The binder covers a patch of a Halomonas DUF6985 domain-containing protein where strands carrying leucine, isoleucine and valine meet loops rich in acidic residues. Everything said here about structures and binding comes from computed predictions, not measurements.

Target sequence: MKMVRGVTDGEDGLEGEVYCALFERYIPFLSLERDPDGVQHCAAYLNELDDAVIDHLCQATEHYCQTYQSESGELPREFATPREVLTHITPSLLIVPHFEKATPVVHMELECDWEPEHGMEWVVRNRHVLYVGPFNGEDPWGSFSPKAVWNFA

Starting minibinder, 68 residues: GIPFEVTDELLYSLPVILRYVKRKKFEILSMEAEEDPDTGLLYFIVRTINPNSEGGMRFTFRIPVKKL

Modelled complex:
């Protein structure tokens, strides 16, 4: 099984699919800078996330869901374990950053069943979960303020 | 709009945001640099609306930029 497949040079950049072990499926990727080495690097990192990072992502995602439900006046969902949240979200795009920043990252857009319009965004760099929240178009090397109301990381 | 220096954050995030907006079929209401009155920091602001939502739900994206 190839980790990266179906690579084409599309209108917006290099496109294709990357295998994501966490969701047991291929997901689309986009490399705006058309960086095939960066695609391989980020794809490898995506499939090397350790349990601590995955658990943090799931806990933060659960917190996003609960906060959204609370703010909208709905009863909060309860998950038997934080990883149950993975069945309520769908990875939709892996964004591959500029190749000059060769540090491996996971920058992902996801759909979530509690907030279909804002969706969700994950940023992981250097084993740290830096952003979990509604899609905002974050820069993986940007500053992630602990004061951000909708960053659950 | 306010003049601003293009940042690495802008070069990375703006194409990502515009692709997302196009995929969701949101309409762009404005794109301009604005200063946060509380902090004095400058942001490039993309304001959008989902015309297919009841009442026209709005979404605002902020990218930090630098003053000239």
């Amino acid at each position: 099984m190839k980790m990266v497949r179906g690579v084409t040079d599309g209108e917006d950049g290099l496109e294709g699919e990357v295998y994501c072990a966490l969701f047991e499926r291929y997901i689309p990727f986009l490399s705006l800078e058309r960086d095939p080495d960066g695609v391989q690097h980020c794809a490898a990192y995506l499939n090397e996330l350790d349990d601590a990072v995955i658990d943090h992502l799931c806990q933060a995602t659960e917190h996003y869901c609960q906060t959204y439900q609370s703010e909208s006046g709905e009863l909060p969902r309860e998950f038997a374990t934080p990883r149950e949240v993975l069945t309520h979200i769908t990875p939709s795009l892996l964004i591959v950053p500029h190749f000059e920043k060769a540090t491996p990252v996971v920058h992902m857009e996801l759909e979530c069943d509690w907030e279909p319009e804002h969706g969700m965004e994950w940023v992981v760099r250097n084993r740290h979960v830096l952003y979990v929240g509604p899609f905002n178009g974050e820069d993986p090397w940007g500053s992630f303020s602990p004061k951000a109301v909708w960053n659950f990381a | 709009g306010i003049p601003f220096e293009v940042t690495d954050e802008l070069l990375y995030s703006l194409p990502v945001i515009l692709r997302y907006v196009k995929r969701k079929k949101f309409e762009i209401l404005s794109m301009e640099a604005e200063e946060d009155p509380d902090t004095g920091l400058l942001y490039f602001i993309v304001r959008t609306i989902n015309p297919n939502s009841e009442g026209g739900m709005r979404f605002t994206f902020r990218i930090p930029v630098k003053k000239l």

The binder lays its first helix across this patch, while a loop and its third strand reach the target loops around E117 and F135. Each design mutates the best design so far, and its mutations are carried forward only if it improves on that design.

## Design 1

S13Y, R19Q and F61T change a serine hydrogen-bonded to the target's G137 backbone, an arginine paired with target D12 and E15, and a phenylalanine against target F135 and N136. In silico, they should lower affinity sharply. No reliable binding arrangement emerges. Tyrosine may be too large for the serine's place, though any of the three could be responsible.

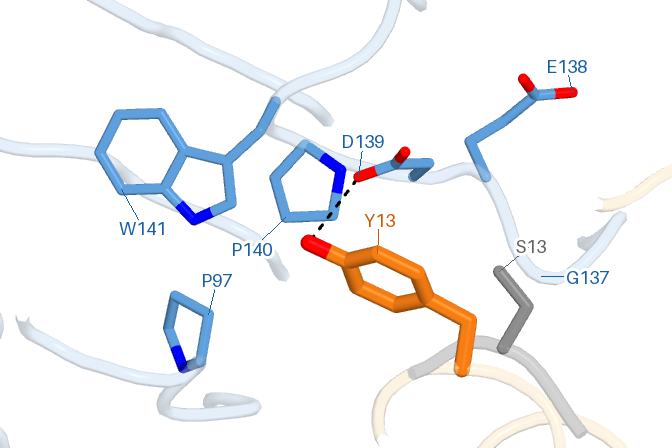
S13Y near target G137 and D139, with the old side chain gray, the new one orange and target residues blue. These views use one predicted model apiece and draw its polar contacts as dashes; the text goes by what most predictions agree on, which may be fewer bonds.

## Design 2

I17N and F59R replace side chains resting on target F135 and G137, and on E117 and H118, respectively. The variant's predicted affinity comes out far behind that of the starting design. The binder cannot be placed with confidence, which suggests that this area needs nonpolar cover despite the nearby acids.

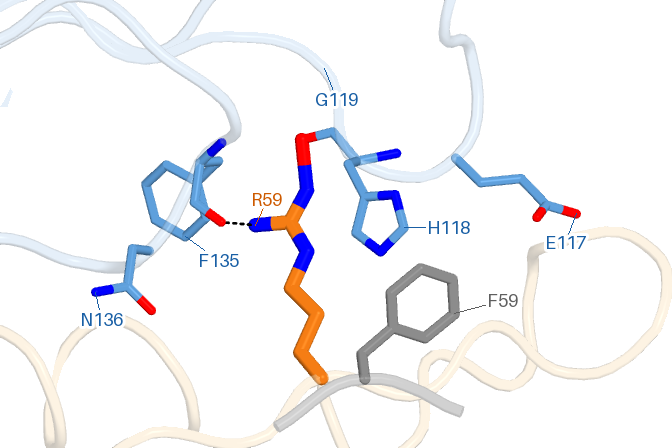
F59R beside target E117, H118 and F135.

## Design 3

V16K alters a valine touching target I95 and F135, and Y20F a tyrosine that touches F135 and hydrogen-bonds to the target backbone at E117 and H118. With both, modelled affinity falls steeply. The complex is left uncertain. Burying a charge and removing a bonding hydroxyl are both plausible costs.

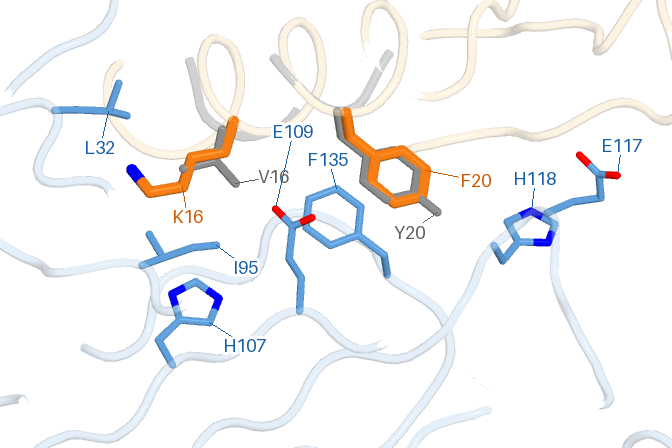
V16K and Y20F among target I95, E117, H118 and F135.

## Design 4

Y12L, I17V and K24D come together. Binder Y12 hydrogen-bonds to target H107 and lies against P97, D139 and P140; I17 touches target F135; K24 pairs with target E111. If these mutations go ahead, the starting design is expected to be much the better binder. No dependable pose is found, perhaps because the smaller side chains leave gaps and aspartate faces an acid.

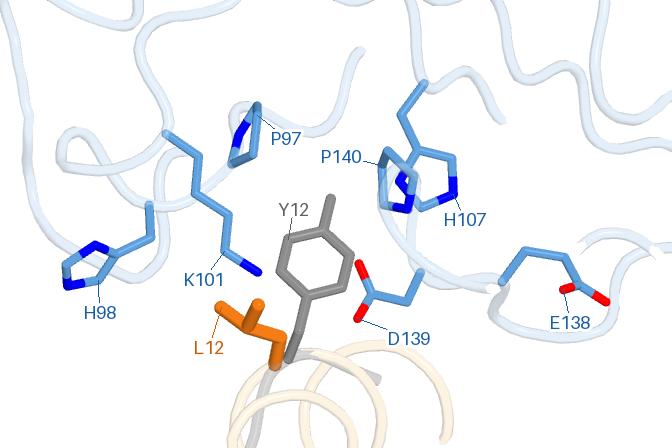
Y12L, laid onto the earlier design's pose, near target P97, H107 and P140.

## Design 5

E9H changes a glutamate close to the like-charged target D139, R19K the partner of target D12 and E15, and Y20L the tyrosine bonded to the target backbone. In silico, the set should lower affinity. H9 hydrogen-bonds to the target backbone at G137 and D139, and K19 keeps both salt bridges. L20 touches target E109 and F135 but loses the tyrosine's hydrogen bonds, the likeliest cost.

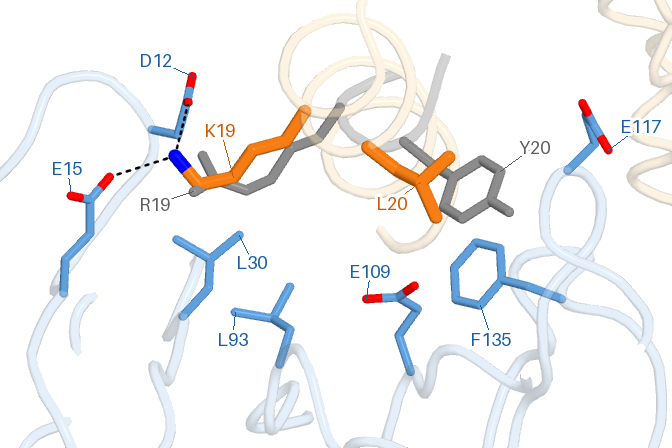
R19K and Y20L with target D12, E15, E109 and F135.

## Design 6

D8V and M57R alter residues that only graze the target, at K101 and D139 and at E117 and H118, while K24R changes the lysine bonded to target E111 and the P116 backbone. Predicted affinity comes out about even with the starting design. R24 keeps the lysine's bonds, V8 makes no lasting contact, and R57 pairs with target E115 and E117. Extra salt bridges at this edge seem to add little.

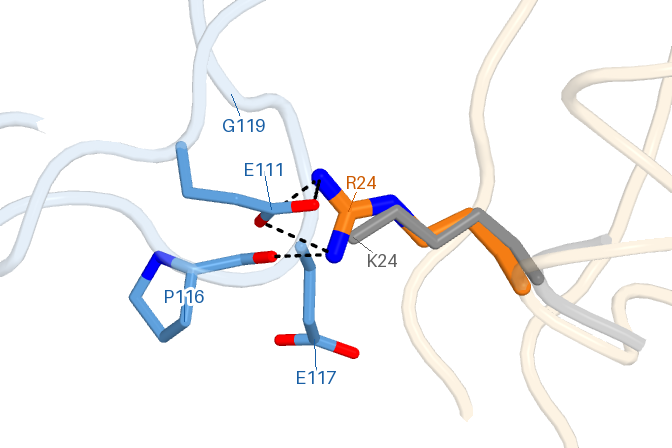
K24R beside target E111 and P116.

## Design 7

K24R again replaces the partner of target E111, now with S53Q at a loop serine that brushes target E117. With this pair, computed affinity stays roughly where it was. R24 turns to pair with E117, Q53 remains marginal, and binder R23 loses its bridge to target E111. Position 24 may be able to use either acid.

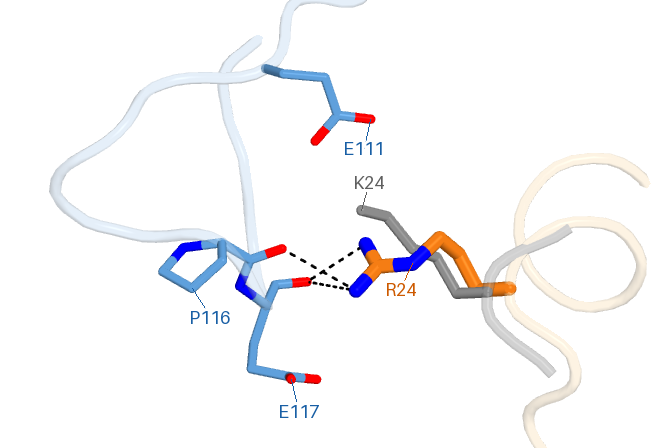
K24R with target E111, P116 and E117.

## Design 8

Y12Q, R19L and R23Q replace the tyrosine on target H107 and the arginines paired with target D12 and E15 and with E109 and E111. If they go ahead, the starting design is predicted to remain the better binder. Q12 bonds to the target's H98 backbone but leaves P97 and H107, L19 keeps only target L30, and Q23 hardly reaches E109. Lost ring packing and lost salt bridges probably both count.

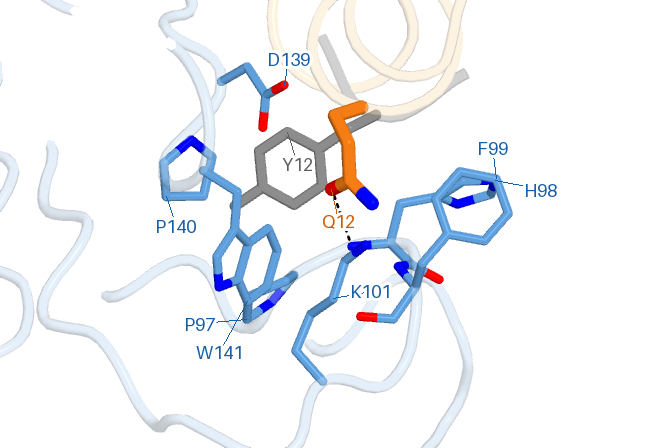
Y12Q near target P97, H98, D139 and W141.

## Design 9

S13D and Y20G replace two residues that hydrogen-bond to the target backbone, and F59W enlarges the ring on target E117 and H118. In silico, they should reduce affinity greatly. No convincing complex forms. Aspartate near target E138 and D139 may be repelled, and glycine removes packing while tending to weaken a helix.

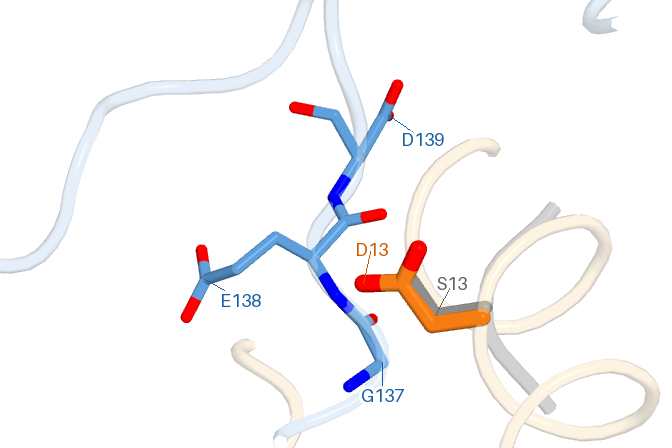
S13D beside target G137, E138 and D139.

## Design 10

Y12L, S13N and R23H change the helix residues bonded to target H107, to G137, and to E109 and E111, respectively. Set against the starting design, the variant's modelled affinity comes out far behind. Its placement is too uncertain to read contacts from, but disturbing three anchors along one helix may be too much.

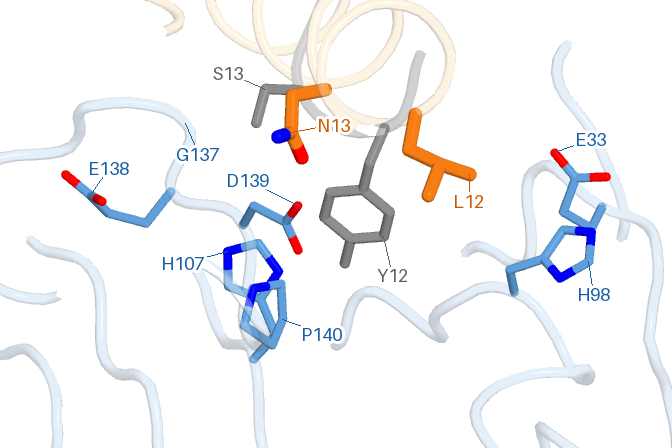
Y12L and S13N, laid onto the earlier design's pose, near target H107, G137 and D139.

## Design 11

D8E lengthens an acid that just reaches target K101, and N50D changes an asparagine hydrogen-bonded to target E117. With these, predicted affinity is essentially unchanged. E8 forms a salt bridge with K101, while D50 puts a like charge beside E117. The effects may cancel, or both may be small.

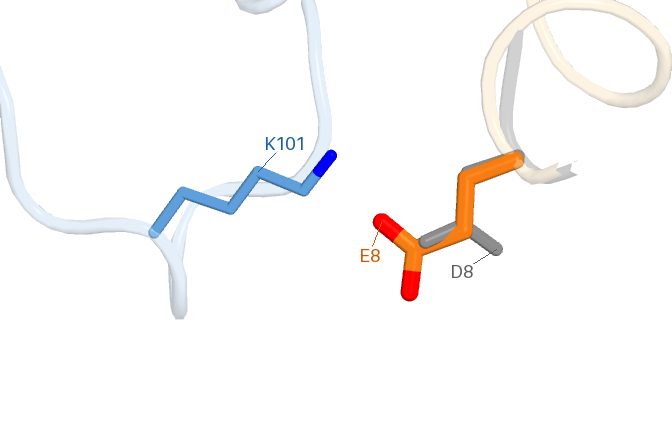
D8E and target K101.

## Design 12

S13N and Y20L replace the residues bonded to the target backbone at G137 and at E117 and H118. If both go ahead, the starting design is expected to bind far better. The variant has no trustworthy pose. Design 5 kept one with Y20L, which casts suspicion on S13N, although the accompanying mutations differ.

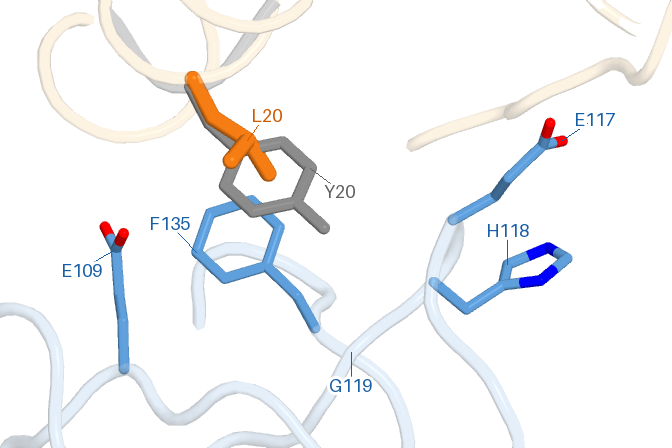
Y20L, laid onto the earlier design's pose, near target E117, H118 and F135.

## Design 13

E9R reverses the charge beside target D139, while Y12L and Y20F replace the tyrosines bonded to target H107 and to the E117 and H118 backbone. In silico, this should weaken binding. R9 pairs with D139, but L12 leaves the tyrosine's site for target E33, and F20 rests on target H118 and F135 without hydrogen bonds. The new bridge apparently cannot make up for the tyrosines.

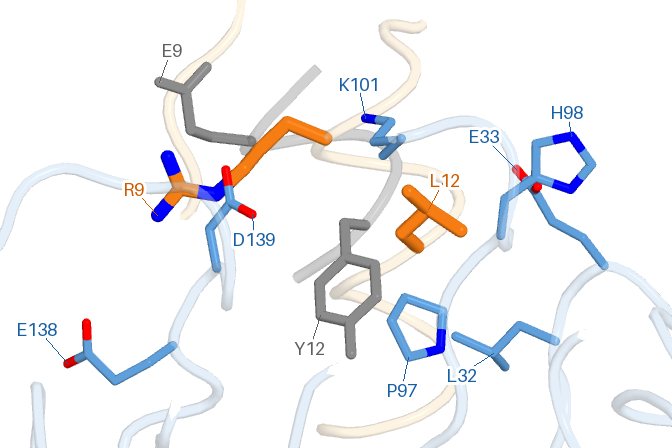
Y12L and E9R with target E33, P97 and D139.

## Design 14

K24V removes the partner of target E111, F61L shrinks the side chain on target F135 and N136, and R62E changes a residue skimming N136. The variant's computed affinity comes out behind the starting design's. L61 keeps its neighbours and E62 stays marginal, but V24 loses contact and binder R23 also lets go of E111. Leaving that acid unpaired is a likely cost.

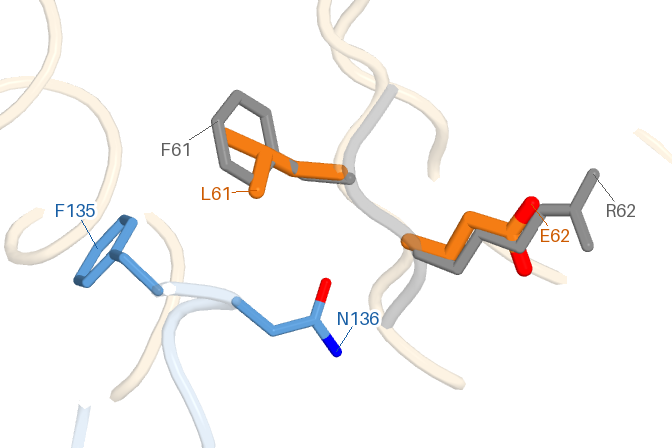
F61L and R62E beside target F135 and N136.

## Design 15

V16A trims the valine on target I95 and F135, R19A the arginine on target D12, E15 and L30, and M57P changes a loop residue grazing target E117. With all three, predicted affinity falls. The binder sits differently, with A16 on target D12, P57 on target N136 and E138, and A19 out of contact. The larger helix side chains probably helped fix the original placement.

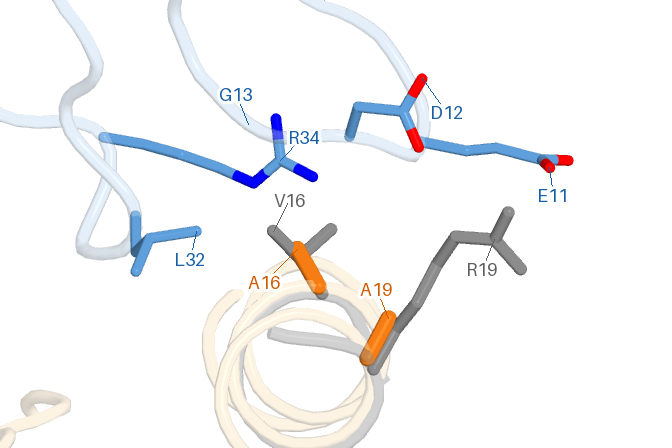
V16A and R19A near target D12 and L32, with the old binder laid onto the new pose.

## Design 16

P15A replaces a helix proline touching target L32, and R19H the arginine on target D12, E15 and L30. If they go ahead, the starting design is predicted to be outperformed as a binder. Both are carried forward in the new best design so far.

A15 still touches L32, and H19 lies against D12 and L30 without salt bridges. Binder K22 now pairs with D12, and R62 gains a backbone hydrogen bond to target N136, while Y20 loses its bond to target E117. Alanine may give a more regular helix, since proline lacks the backbone NH that a helix uses, but neither mutation is tested alone.

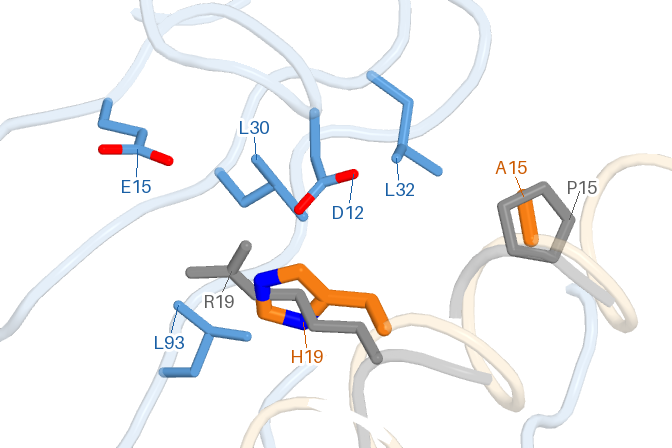
R19H and P15A with target D12, E15, L30 and L32.

## Design 17

A15F enlarges the residue on target L32, H19K replaces the histidine on target D12 and L30, and R58S changes a strand residue with no stable contact. In silico, they should lower affinity relative to design 16. F15 still touches L32, and S58 brushes target H118. K19 pairs with D12 as binder K22 loses that bridge, so the added charge may only displace an existing one.

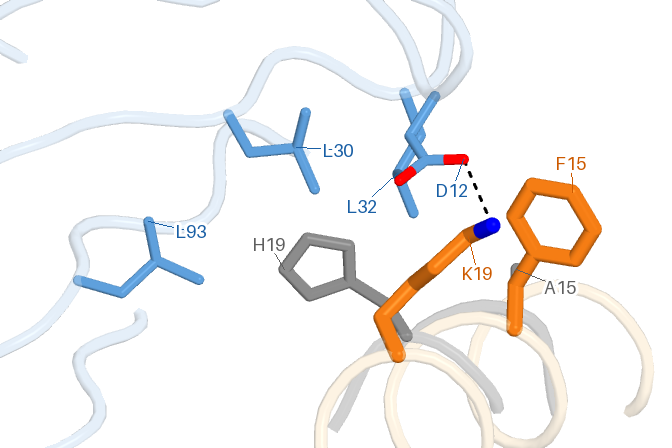
H19K and A15F beside target D12, L30 and L32.

## Design 18

E9M replaces the glutamate against target D139, Y43W a strand residue with no lasting target contact, and N50D a residue that now only grazes target E117. The variant's predicted affinity comes out ahead of design 16, and all three mutations are kept. M9 rests on D139 without the charge clash, while W43 and D50 make no stable target contact. Relief of repulsion is the simplest explanation, though the other two could act through the binder's fold.

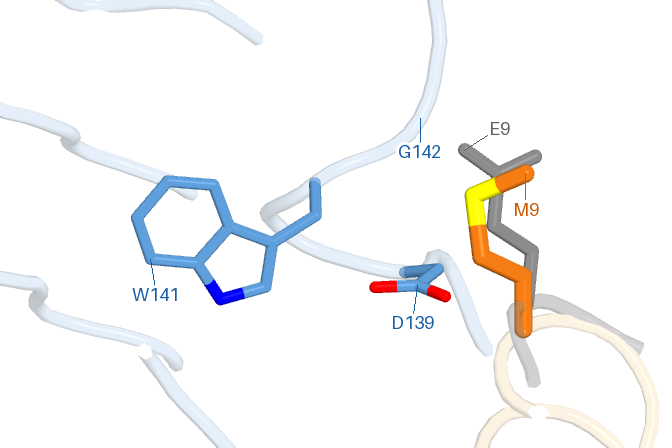
E9M near target D139, W141 and G142.

## Design 19

I45V shortens a strand residue with no regular target contact, and M57P replaces a methionine now resting on target E117. With both, modelled affinity stays about level with design 18, so neither is kept. V45 remains out of contact and P57 scarcely reaches E117, suggesting that the methionine's packing matters little.

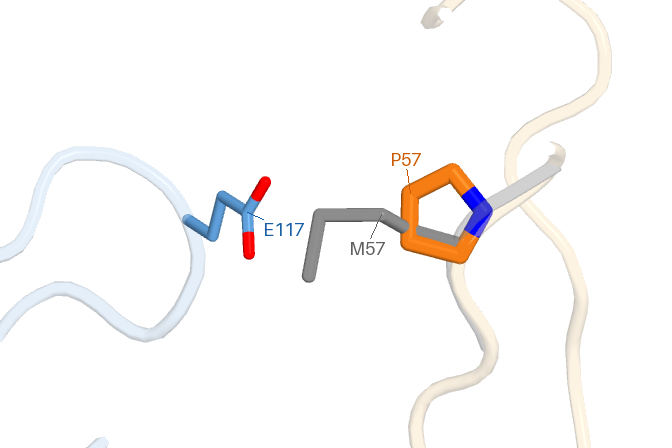
M57P beside target E117.

## What the target wants

The best design overall is design 18, which carries E9M, P15A, R19H, Y43W and N50D. Its interface is confidently modelled, and it is predicted to bind better than the start.

Final sequence: GIPFEVTDMLLYSLAVILHYVKRKKFEILSMEAEEDPDTGLLWFIVRTIDPNSEGGMRFTFRIPVKKL

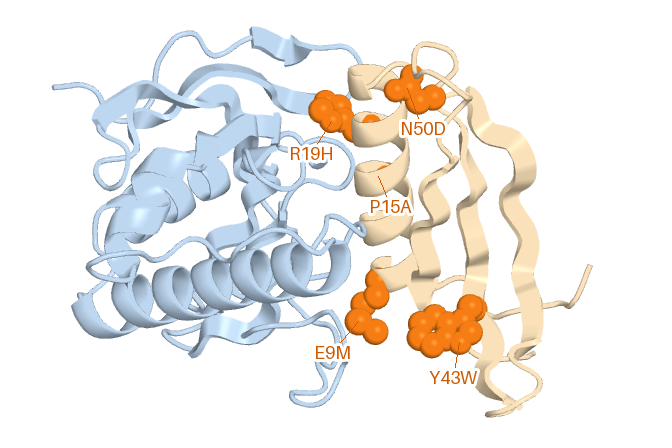
The whole final complex, with the target pale blue, the binder pale orange and side chains that differ from the start as orange spheres.

The predictions favor a binder helix that keeps Y12 against target P97, H107 and P140, a small S13 bonded to the target's G137 backbone, nonpolar V16 and I17 over target I95, F135 and G137, and Y20 on F135. Every design that changes one of these five fares worse, although mutations always come in groups, so their separate contributions are inferred. On the binder's third strand, F59 and F61 extend the nonpolar cover over target E117, H118, F135 and N136.

Around this core, the predictions favor positive side chains facing the target's acids: binder K22 with target E11 and D12, and binder R23 with target E109. Lysine or arginine also looks safest at binder position 24, though it is not among the final contacts. The improved designs have alanine at 15 with histidine at 19, and then an uncharged methionine at 9 beside target D139.

The changes to avoid, as far as the predictions go, are enlarging binder S13, replacing either interface tyrosine, shrinking V16 or I17 or making them polar, and removing the positive charge at 23 or 24. Extra salt bridges at the rim, from binder positions 8 and 57, bring no evident gain in predicted affinity.